A minibinder against an SRPBCC family protein from Comamonadaceae

The starting design was a 63-residue minibinder that laid its first strand alongside a strand of an SRPBCC family protein from Comamonadaceae and rested two helices against the neighboring surface.

Target sequence: MFTVSCVEDMRCSPLAAFGYAGDYANDSAWRRGVLSMAYESGGPVAPGARTREIFRVMGLRTVILAEVTDYTPGRTAFRTVSGPVRCDGSREFCAGPLGTRFTYTLNVRDTGPFRPLEPLISFLLARQVPADLRRLKLRLEAGL

Starting design: MEFLFRYRSRDGKERMVFFRDDEEAMDEYMERNFEEQIEYLKEEVGEEIVEEILEEFEEELED

Predicted starting complex, target first:
């Protein structure tokens, strides 16, 4: 198991950042490896909403089914609800020196079918998260 | 940028690394340790198998 947490300052309002990066349906635009992310309920994002994510890492594809466990002004969180891949995470959008201070946290409890490769996957994902946040920052600062 | 990574190392100990406003040091640390995990895996399963895995990984990065 492993944890990645990353804080990035972005030149955008917390409301705009939360509206975009707090909506999981936008994840494929900035998170590498997300081939598909959609709400099974059709949306919108809300506590109890369920997501279906198709994620690729190291050439392997997996389906991740998760539930939104927290959705309040400036904060959202999720956890997996089924399947062998177990993770949870949070996104916080606070006022910061450039406009928004974004905190992204991912806890991977079990990599399921990827367990033999977890050491490689942990370092690969740890490298990907900062790059994803840089990509998100550039998109938000450009006005999307 | 602040970056925190908590993981279990090869010796079974939990480790935690933290970087603040030093993306170069962070990137160097992550790349070096990823390469160390590759070398470890080569010792366990053989170089050819790991190279095939890495070719798939490089294709993934290009997507």
């Amino acid at each position: 198991m492993f944890t990645v947490s990353c804080v990035e300052d972005m030149r955008c309002s917390p409301l705009a950042a939360f509206g975009y990066a707090g909506d999981y349906a936008n994840d494929s635009a900035w998170r590498r490896g997300v081939l598909s992310m959609a709400y099974e309920s059709g949306g919108p994002v809300a506590p109890g909403a369920r997501t279906r994510e198709i994620f690729r890492v190291m050439g392997l594809r997996t389906v991740i089914l998760a539930e939104v466990t927290d959705y309040t002004p400036g904060r959202t969180a999720f956890r997996t609800v089924s399947g062998p891949v177990r993770c949870d995470g949070s996104r916080e959008f606070c006022a910061g020196p450039l406009g928004t201070r974004f905190t992204y946290t991912l806890n991977v409890r079990d990599t399921g079918p990827f367990r033999p490769l977890e050491p490689l996957i942990s370092f690969l994902l740890a490298r990907q998260v900062p790059a994803d946040l840089r990509r998100l920052k550039l998109r938000l600062e450009a006005g999307l | 940028m602040e970056f925190l990574f908590r993981y279990r190392s090869r010796d079974g100990k939990e480790r935690m690394v933290f970087f603040r406003d030093d993306e170069e040091a962070m990137d160097e640390y992550m790349e070096r340790n990823f390469e160390e995990q590759i070398e470890y895996l080569k010792e366990e399963v053989g170089e050819e198998i790991v190279e095939e895995i890495l070719e798939e990984f490089e294709e993934e990065l290009e997507d």

Binder Glu2, Leu4 and Arg6 made backbone hydrogen bonds with target Val7, Ser5 and Thr3. The binder's first helix covered the target's helical stretch around Phe123, and its second reached target Met58. All structures and binding effects here came from computational prediction, not from experiment. Each design was built on the best so far, the incumbent, and compared with it.

We began with p.Phe3Val + p.Ile53Trp, and predicted binding worsened sharply. Binder Phe3 had lain against target Val4, Ala126 and Pro130, and binder Ile53 against target Met58 and Leu117. No reliable complex emerged, so lost coverage by valine could not be distinguished from crowding by tryptophan.

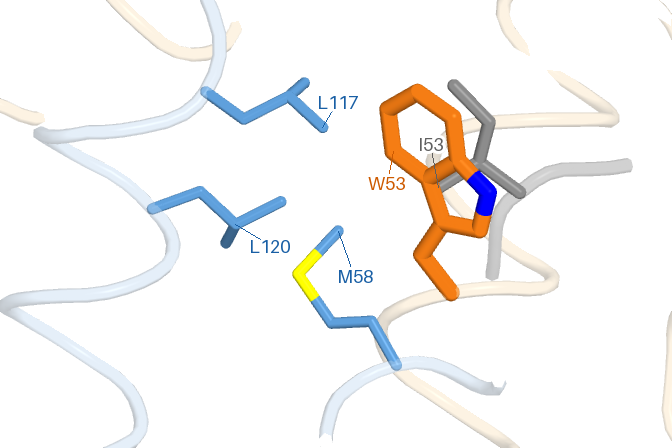
Binder p.Ile53Trp is shown near target Met58, Leu117 and Leu120, with the old side chain gray, the new one orange and target residues blue. Dashes in these pictures mark polar contacts in a single prediction; the text follows the consensus of the predictions, so the two can differ.

With p.Tyr29Glu + p.Glu56Asp, the complex was predicted to form less readily. Binder position 29 gave up a marginal contact with target Phe123, while position 56 still only grazed target Met58. The binder's strand also lost packing on target Val4 and Ser5, which these peripheral changes did not readily explain.

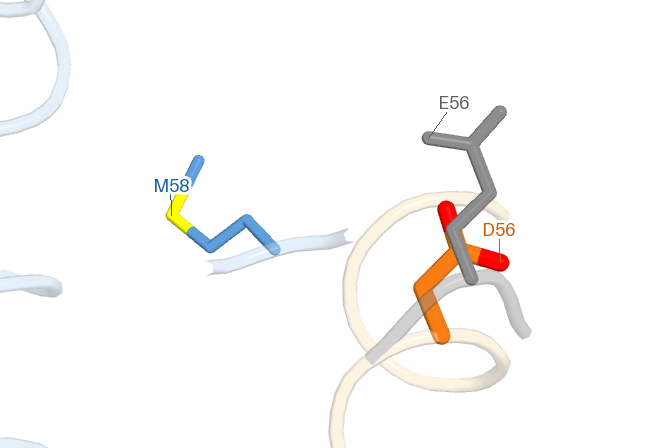
Binder p.Glu56Asp is shown beside target Met58.

In simulations, p.Gln37Glu + p.Val45Ile was predicted to bind more favorably and became the incumbent. Binder Glu37 kept glutamine's contacts with target Pro119 and Phe123 but left Leu120, and position 45 had no lasting target contact either way. Binder Asp27 gained a salt bridge with target Arg127. That may have helped, as may isoleucine's greater helix propensity, but neither substitution was tested alone.

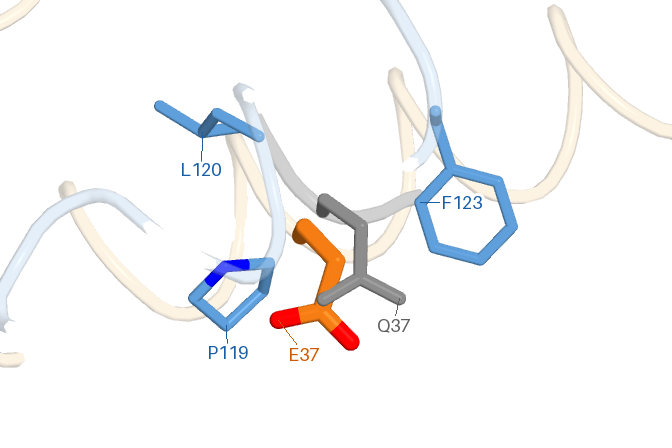
Binder p.Gln37Glu is shown with target Pro119, Leu120 and Phe123.

Predicted binding after p.Glu2Trp + p.Glu37Ile + p.Glu60Gln + p.Asp63Tyr was weaker. Binder Trp2 preserved the strand pairing, and Ile37 reached target Leu120. However, binder Gln60 lost glutamate's salt bridge with target Arg56 and its hydrogen bonds to the backbone of Met58 and Gly59, while binder Tyr63 lost a backbone hydrogen bond to target Arg32. Loosening this polar attachment plausibly outweighed the added packing.

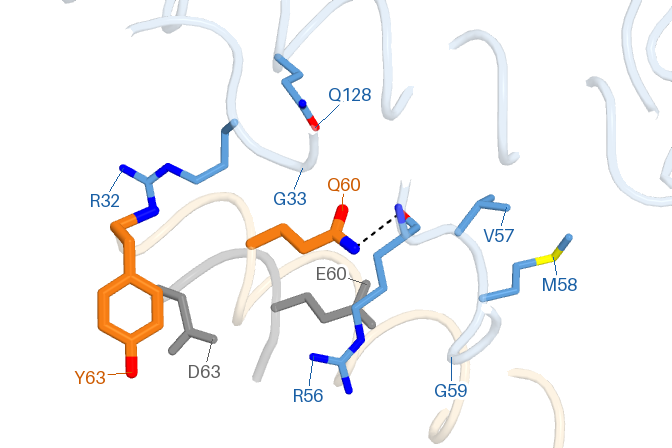
Binder p.Glu60Gln and p.Asp63Tyr are shown near target Arg32, Arg56, Met58 and Gly59.

For the binder carrying p.Met1Tyr + p.Phe3Tyr, modelled association was disfavored relative to the incumbent. Binder Tyr3 retained its packing and added a hydrogen bond to the backbone of target Ala126. Binder Tyr1 kept target Cys6 but lost Pro130 and Arg134, suggesting that flexible methionine fitted between the target's strand and helix better than a ring.

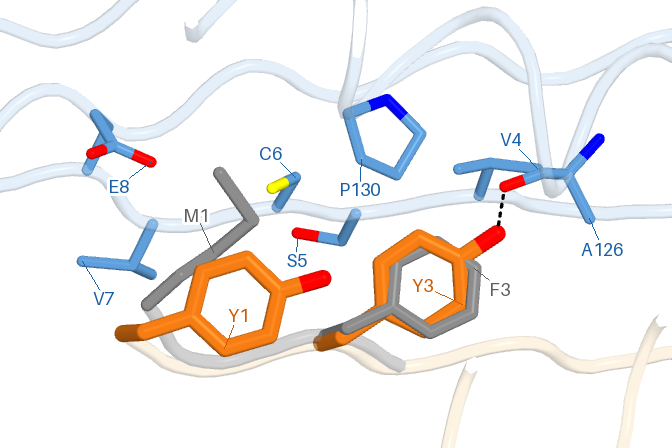
Binder p.Met1Tyr and p.Phe3Tyr are shown with target Cys6, Ala126 and Pro130.

Next came p.Glu2Lys + p.Phe5Arg, and computed binding deteriorated greatly. Binder Glu2 had paired with target Val7, and binder Phe5 had nestled among target Phe2, Val4, Ser122, Phe123 and Ala126. The variant had no dependable placement, but putting a charge into that largely nonpolar site seemed the likelier cause.

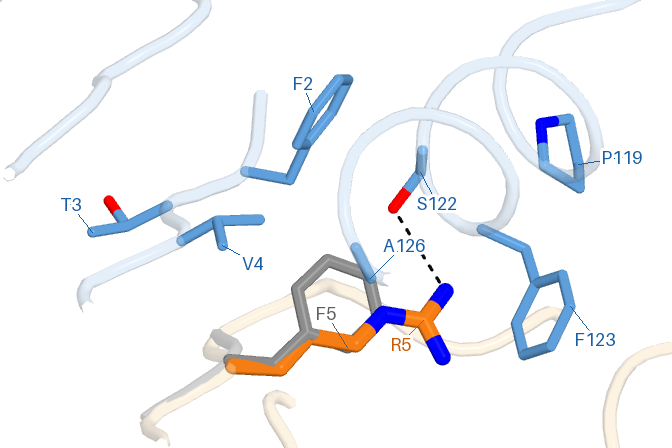
Binder p.Phe5Arg is shown among target Phe2, Val4, Ser122, Phe123 and Ala126.

When the binder underwent p.Met26Phe + p.Asp27Ser, its complex was expected to form less readily. Binder Phe26 touched target Pro130, as methionine had, while the short, neutral Ser27 lost the salt bridge to target Arg127. Binder Phe57 also left target Met58. These losses may have exceeded the packing gained elsewhere.

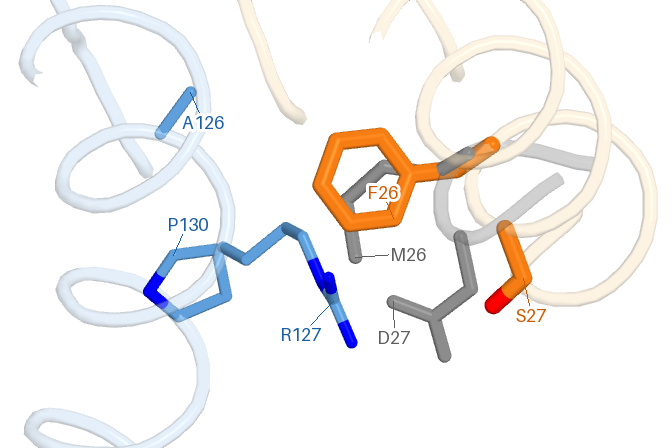
Binder p.Met26Phe and p.Asp27Ser are shown near target Arg127 and Pro130.

The p.Met1Ile + p.Met30Glu + p.Glu31Met + p.Phe57Tyr variant was computed to bind far less favorably, with no trustworthy arrangement to inspect. In the incumbent, binder Met1, Met30 and Phe57 all packed against the target, whereas Glu31 merely brushed target Arg127. Burying glutamate where Met30 had covered target Phe123 and Ala126 was one possible penalty among several.

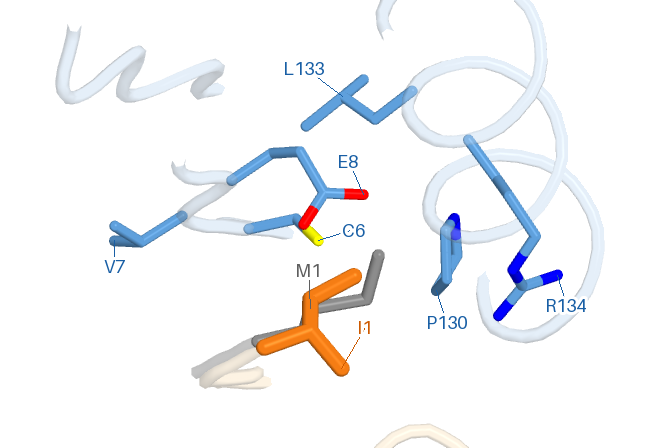
Binder p.Met1Ile is shown near target Cys6, Pro130 and Arg134.

Binding after p.Phe57Val was predicted to be stronger, and this design became the incumbent. In the binder's second helix, valine still reached target Met58 and Leu124, while binder Phe34 gained target Leu124 and binder Leu41 gained target Leu117. Here the benefit belonged to a single substitution, perhaps because a smaller hydrophobic group let both helices settle more comfortably.

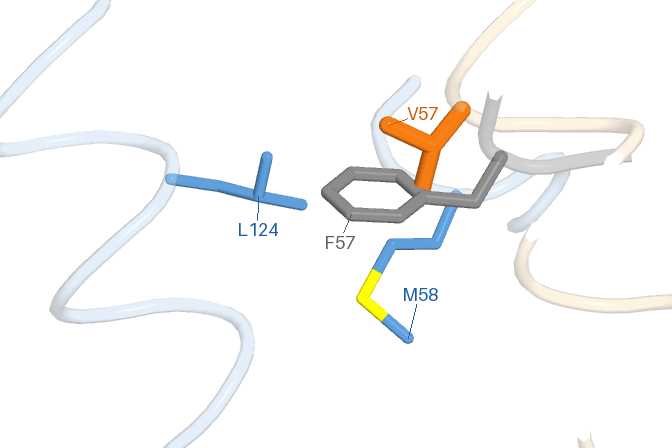
Binder p.Phe57Val is shown with target Met58 and Leu124.

With p.Met1Trp + p.Phe5Gln, predicted association was strongly disfavored. Binder Trp1 lost methionine's packing on target Cys6, Pro130 and Arg134. Binder Gln5 hydrogen-bonded to the backbone of target Ser122 but abandoned Phe2 and Val4. The new polar bond apparently could not repay the lost nonpolar contact.

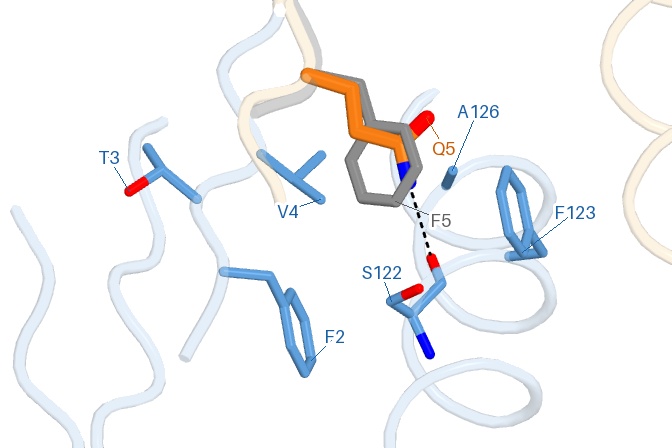
Binder p.Phe5Gln is shown with target Phe2, Val4, Ser122 and Phe123.

We then came to p.Phe3Leu + p.Arg10Phe + p.Glu56Ile + p.Asp63Asn, which improved modelled binding and became the incumbent. Binder Phe10 covered target Leu117, Pro119 and Leu120 from a loop where arginine had made no lasting contact. Binder Ile56 offered a nonpolar side chain to target Met58, and binder Asn63 made a backbone hydrogen bond to target Arg32. Binder Leu3 retained only target Pro130, and the salt bridge from binder Asp27 disappeared. Phe10 was an appealing explanation for the gain, though it was not isolated.

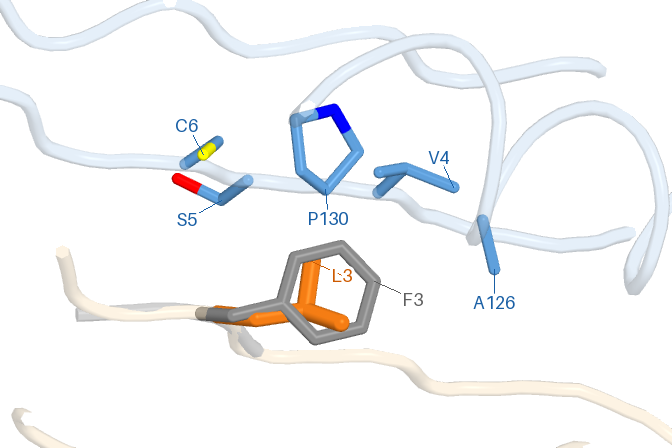
Binder p.Phe3Leu is shown near target Val4, Cys6, Ala126 and Pro130.

Given p.Ser9Val + p.Ile38Lys + p.Ile56Val + p.Val57Trp, the complex was predicted to form less readily. Binder Val9 remained peripheral, and Lys38 largely withdrew from target Leu120. Binder Val56 only skimmed target Met58, Trp57 left it, and Glu60 lost its hydrogen bond to that residue's backbone. Bulky tryptophan may have displaced this end of the helix.

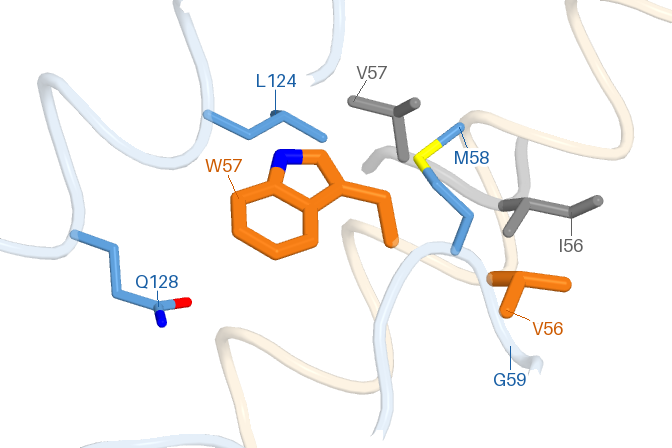
Binder p.Ile56Val and p.Val57Trp are shown near target Met58, Gly59 and Leu124.

In simulations, p.Glu2Ala + p.Leu4Met + p.Phe5Ile + p.Val57Leu was predicted to bind much less favorably. Binder Ala2 and Met4 maintained the strand pairing, and Leu57 added target Leu120. Binder Ile5, however, kept only target Ala126, losing Val4, Ser122 and Phe123. This suggested that the site needed the breadth of a ring as well as hydrophobicity.

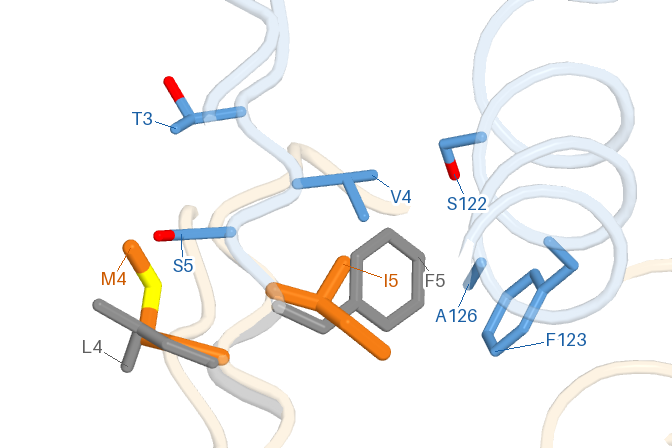
Binder p.Leu4Met and p.Phe5Ile are shown near target Val4, Ser5, Phe123 and Ala126.

Computed binding after p.Met1Ile + p.Met30Gln + p.Ile53Lys + p.Asn63Gln was far weaker, and no convincing complex formed. Polar side chains had replaced binder Met30, over target Phe123, and binder Ile53, over target Leu117, which could have made burial costly. Yet both designs that altered Met30 also carried p.Met1Ile, so the cause remained unresolved.

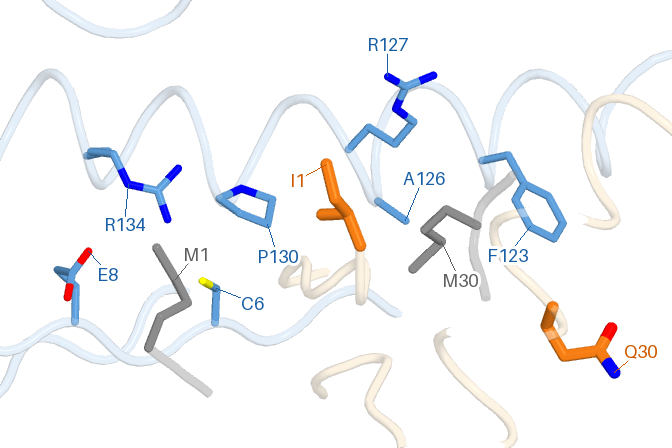
Binder p.Met1Ile and p.Met30Gln, laid onto the incumbent's pose, are shown near target Cys6, Phe123, Arg127 and Pro130.

For p.Tyr7Phe + p.Ile38Arg + p.Val57Phe + p.Glu60Asp, predicted association was less favorable than the incumbent's. Binder Phe7 stayed on target Phe123, and Asp60 kept the hydrogen bonds to the target's loop. Binder Arg38, like lysine earlier, hardly reached target Leu120, and binder Asn63 let go of target Arg32. Binder Phe57 added target Ile121, but it also reversed a substitution that had helped on its own.

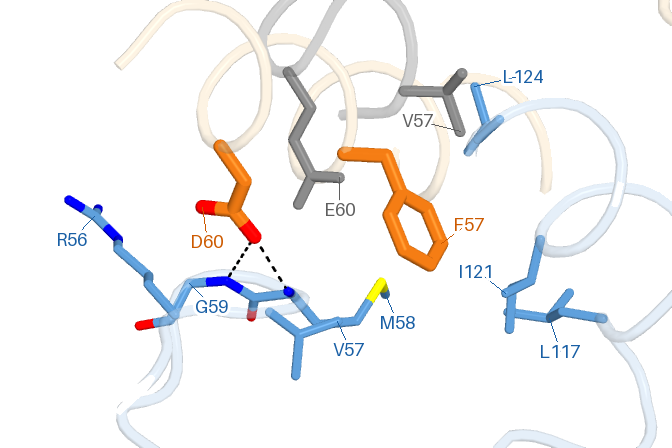
Binder p.Val57Phe and p.Glu60Asp are shown with target Met58, Gly59, Ile121 and Leu124.

The combination p.Glu2Asp + p.Tyr7Leu + p.Phe10Arg + p.Glu23Asp worsened modelled binding. Binder Asp2, Leu7 and Asp23 preserved their contacts with target Val7, Phe123 and Arg134, respectively. The clear loss was at binder position 10, where arginine gave up target Leu117 and Leu120 and only grazed Pro119, supporting the case for a hydrophobic ring there.

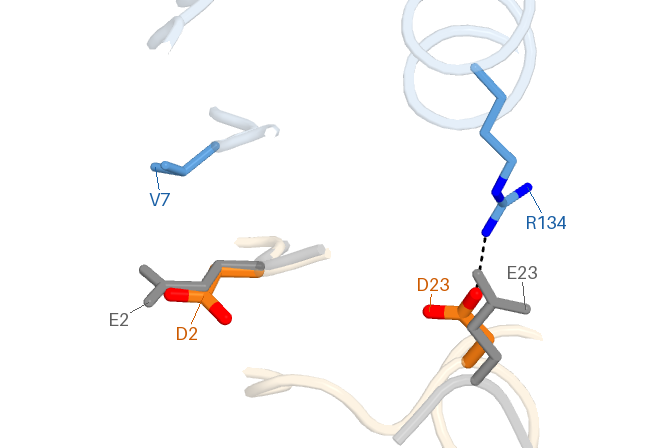
Binder p.Glu2Asp and p.Glu23Asp are shown with target Val7 and Arg134.

With p.Ser9Phe, the complex was expected to form less readily. At the end of the binder's first strand, phenylalanine touched target Pro119 as faintly as serine had. Meanwhile binder Phe10 lost target Leu117 and Leu120, and binder Ile38 lost target Leu120. The added ring seemed to disturb its neighbors without finding a site of its own.

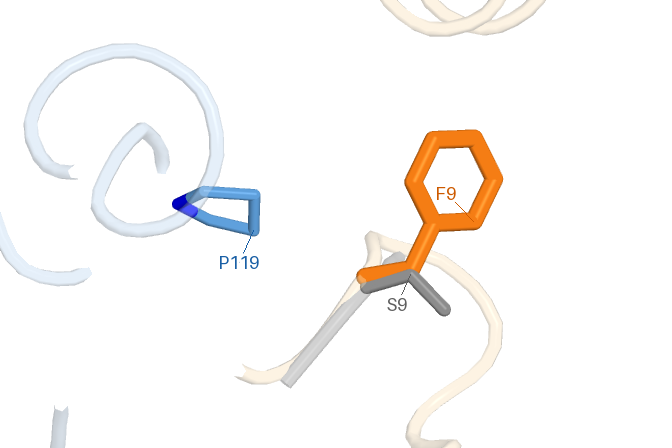
Binder p.Ser9Phe is shown beside target Pro119.

In simulations, p.Phe5Thr + p.Tyr7Val + p.Asn33Gln + p.Leu61Ile was predicted to bind far less favorably. Binder Thr5 retained only target Val4, and binder Ile61 kept target Leu124 but lost Arg127. Binder Gln33 stayed on target Phe123, while binder Val7 added target Phe2 and Ser122, apparently without making up for the missing ring at position 5.

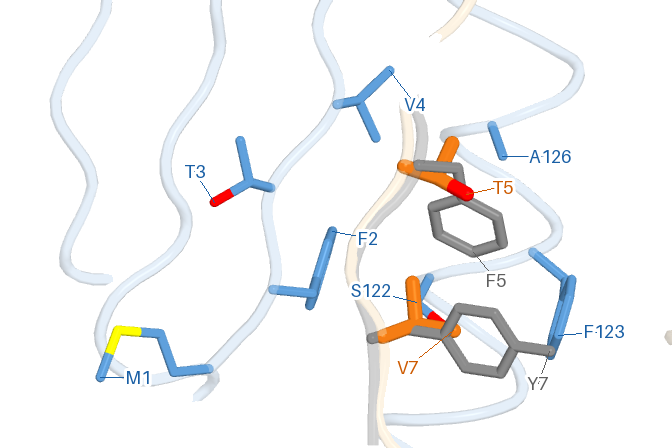
Binder p.Phe5Thr and p.Tyr7Val are shown with target Phe2, Val4, Ser122 and Phe123.

The best design overall therefore carried p.Phe3Leu + p.Arg10Phe + p.Gln37Glu + p.Val45Ile + p.Glu56Ile + p.Phe57Val + p.Asp63Asn. Its interface was confidently modelled, and its predicted binding was far better than the starting design's.

Final design: MELLFRYRSFDGKERMVFFRDDEEAMDEYMERNFEEEIEYLKEEIGEEIVEEILEIVEEELEN

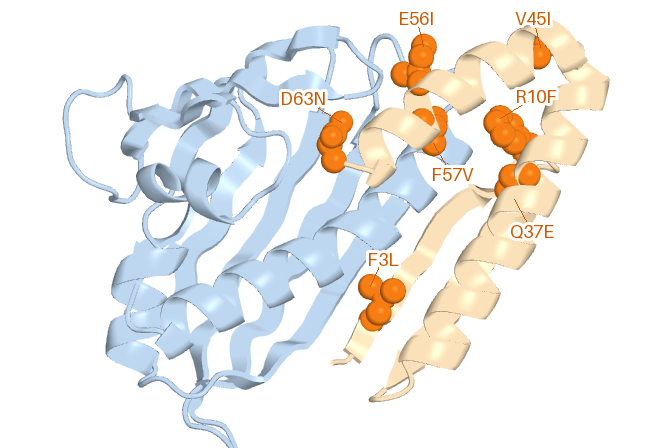
The final complex is shown with the target pale blue, the binder pale orange and side chains that differ from the start as orange spheres.

What did this target want? The predictions favored a binder strand paired through the backbone at positions 2, 4 and 6, with phenylalanine at position 5 against target Val4, Phe123 and Ala126. Every design replacing that ring fared far worse, though always with other substitutions. The predictions also favored hydrophobic cover for target Leu117, Leu120 and Phe123, supplied by binder Phe10, Met30, Phe34, Ile38, Leu41 and Ile53, and flexible binder Met1 by target Pro130. Against target Met58 and Leu124, a compact valine suited binder position 57. At the edges, the favored design kept binder Glu23 paired with target Arg134 and an acidic group at binder position 60 against the backbone of target Met58 and Gly59.

The predictions argued against bulk at binder positions 9 and 57 and, less directly because the substitutions came in groups, against rings at position 1 and polar or charged side chains at positions 5, 10, 30, 38 and 53.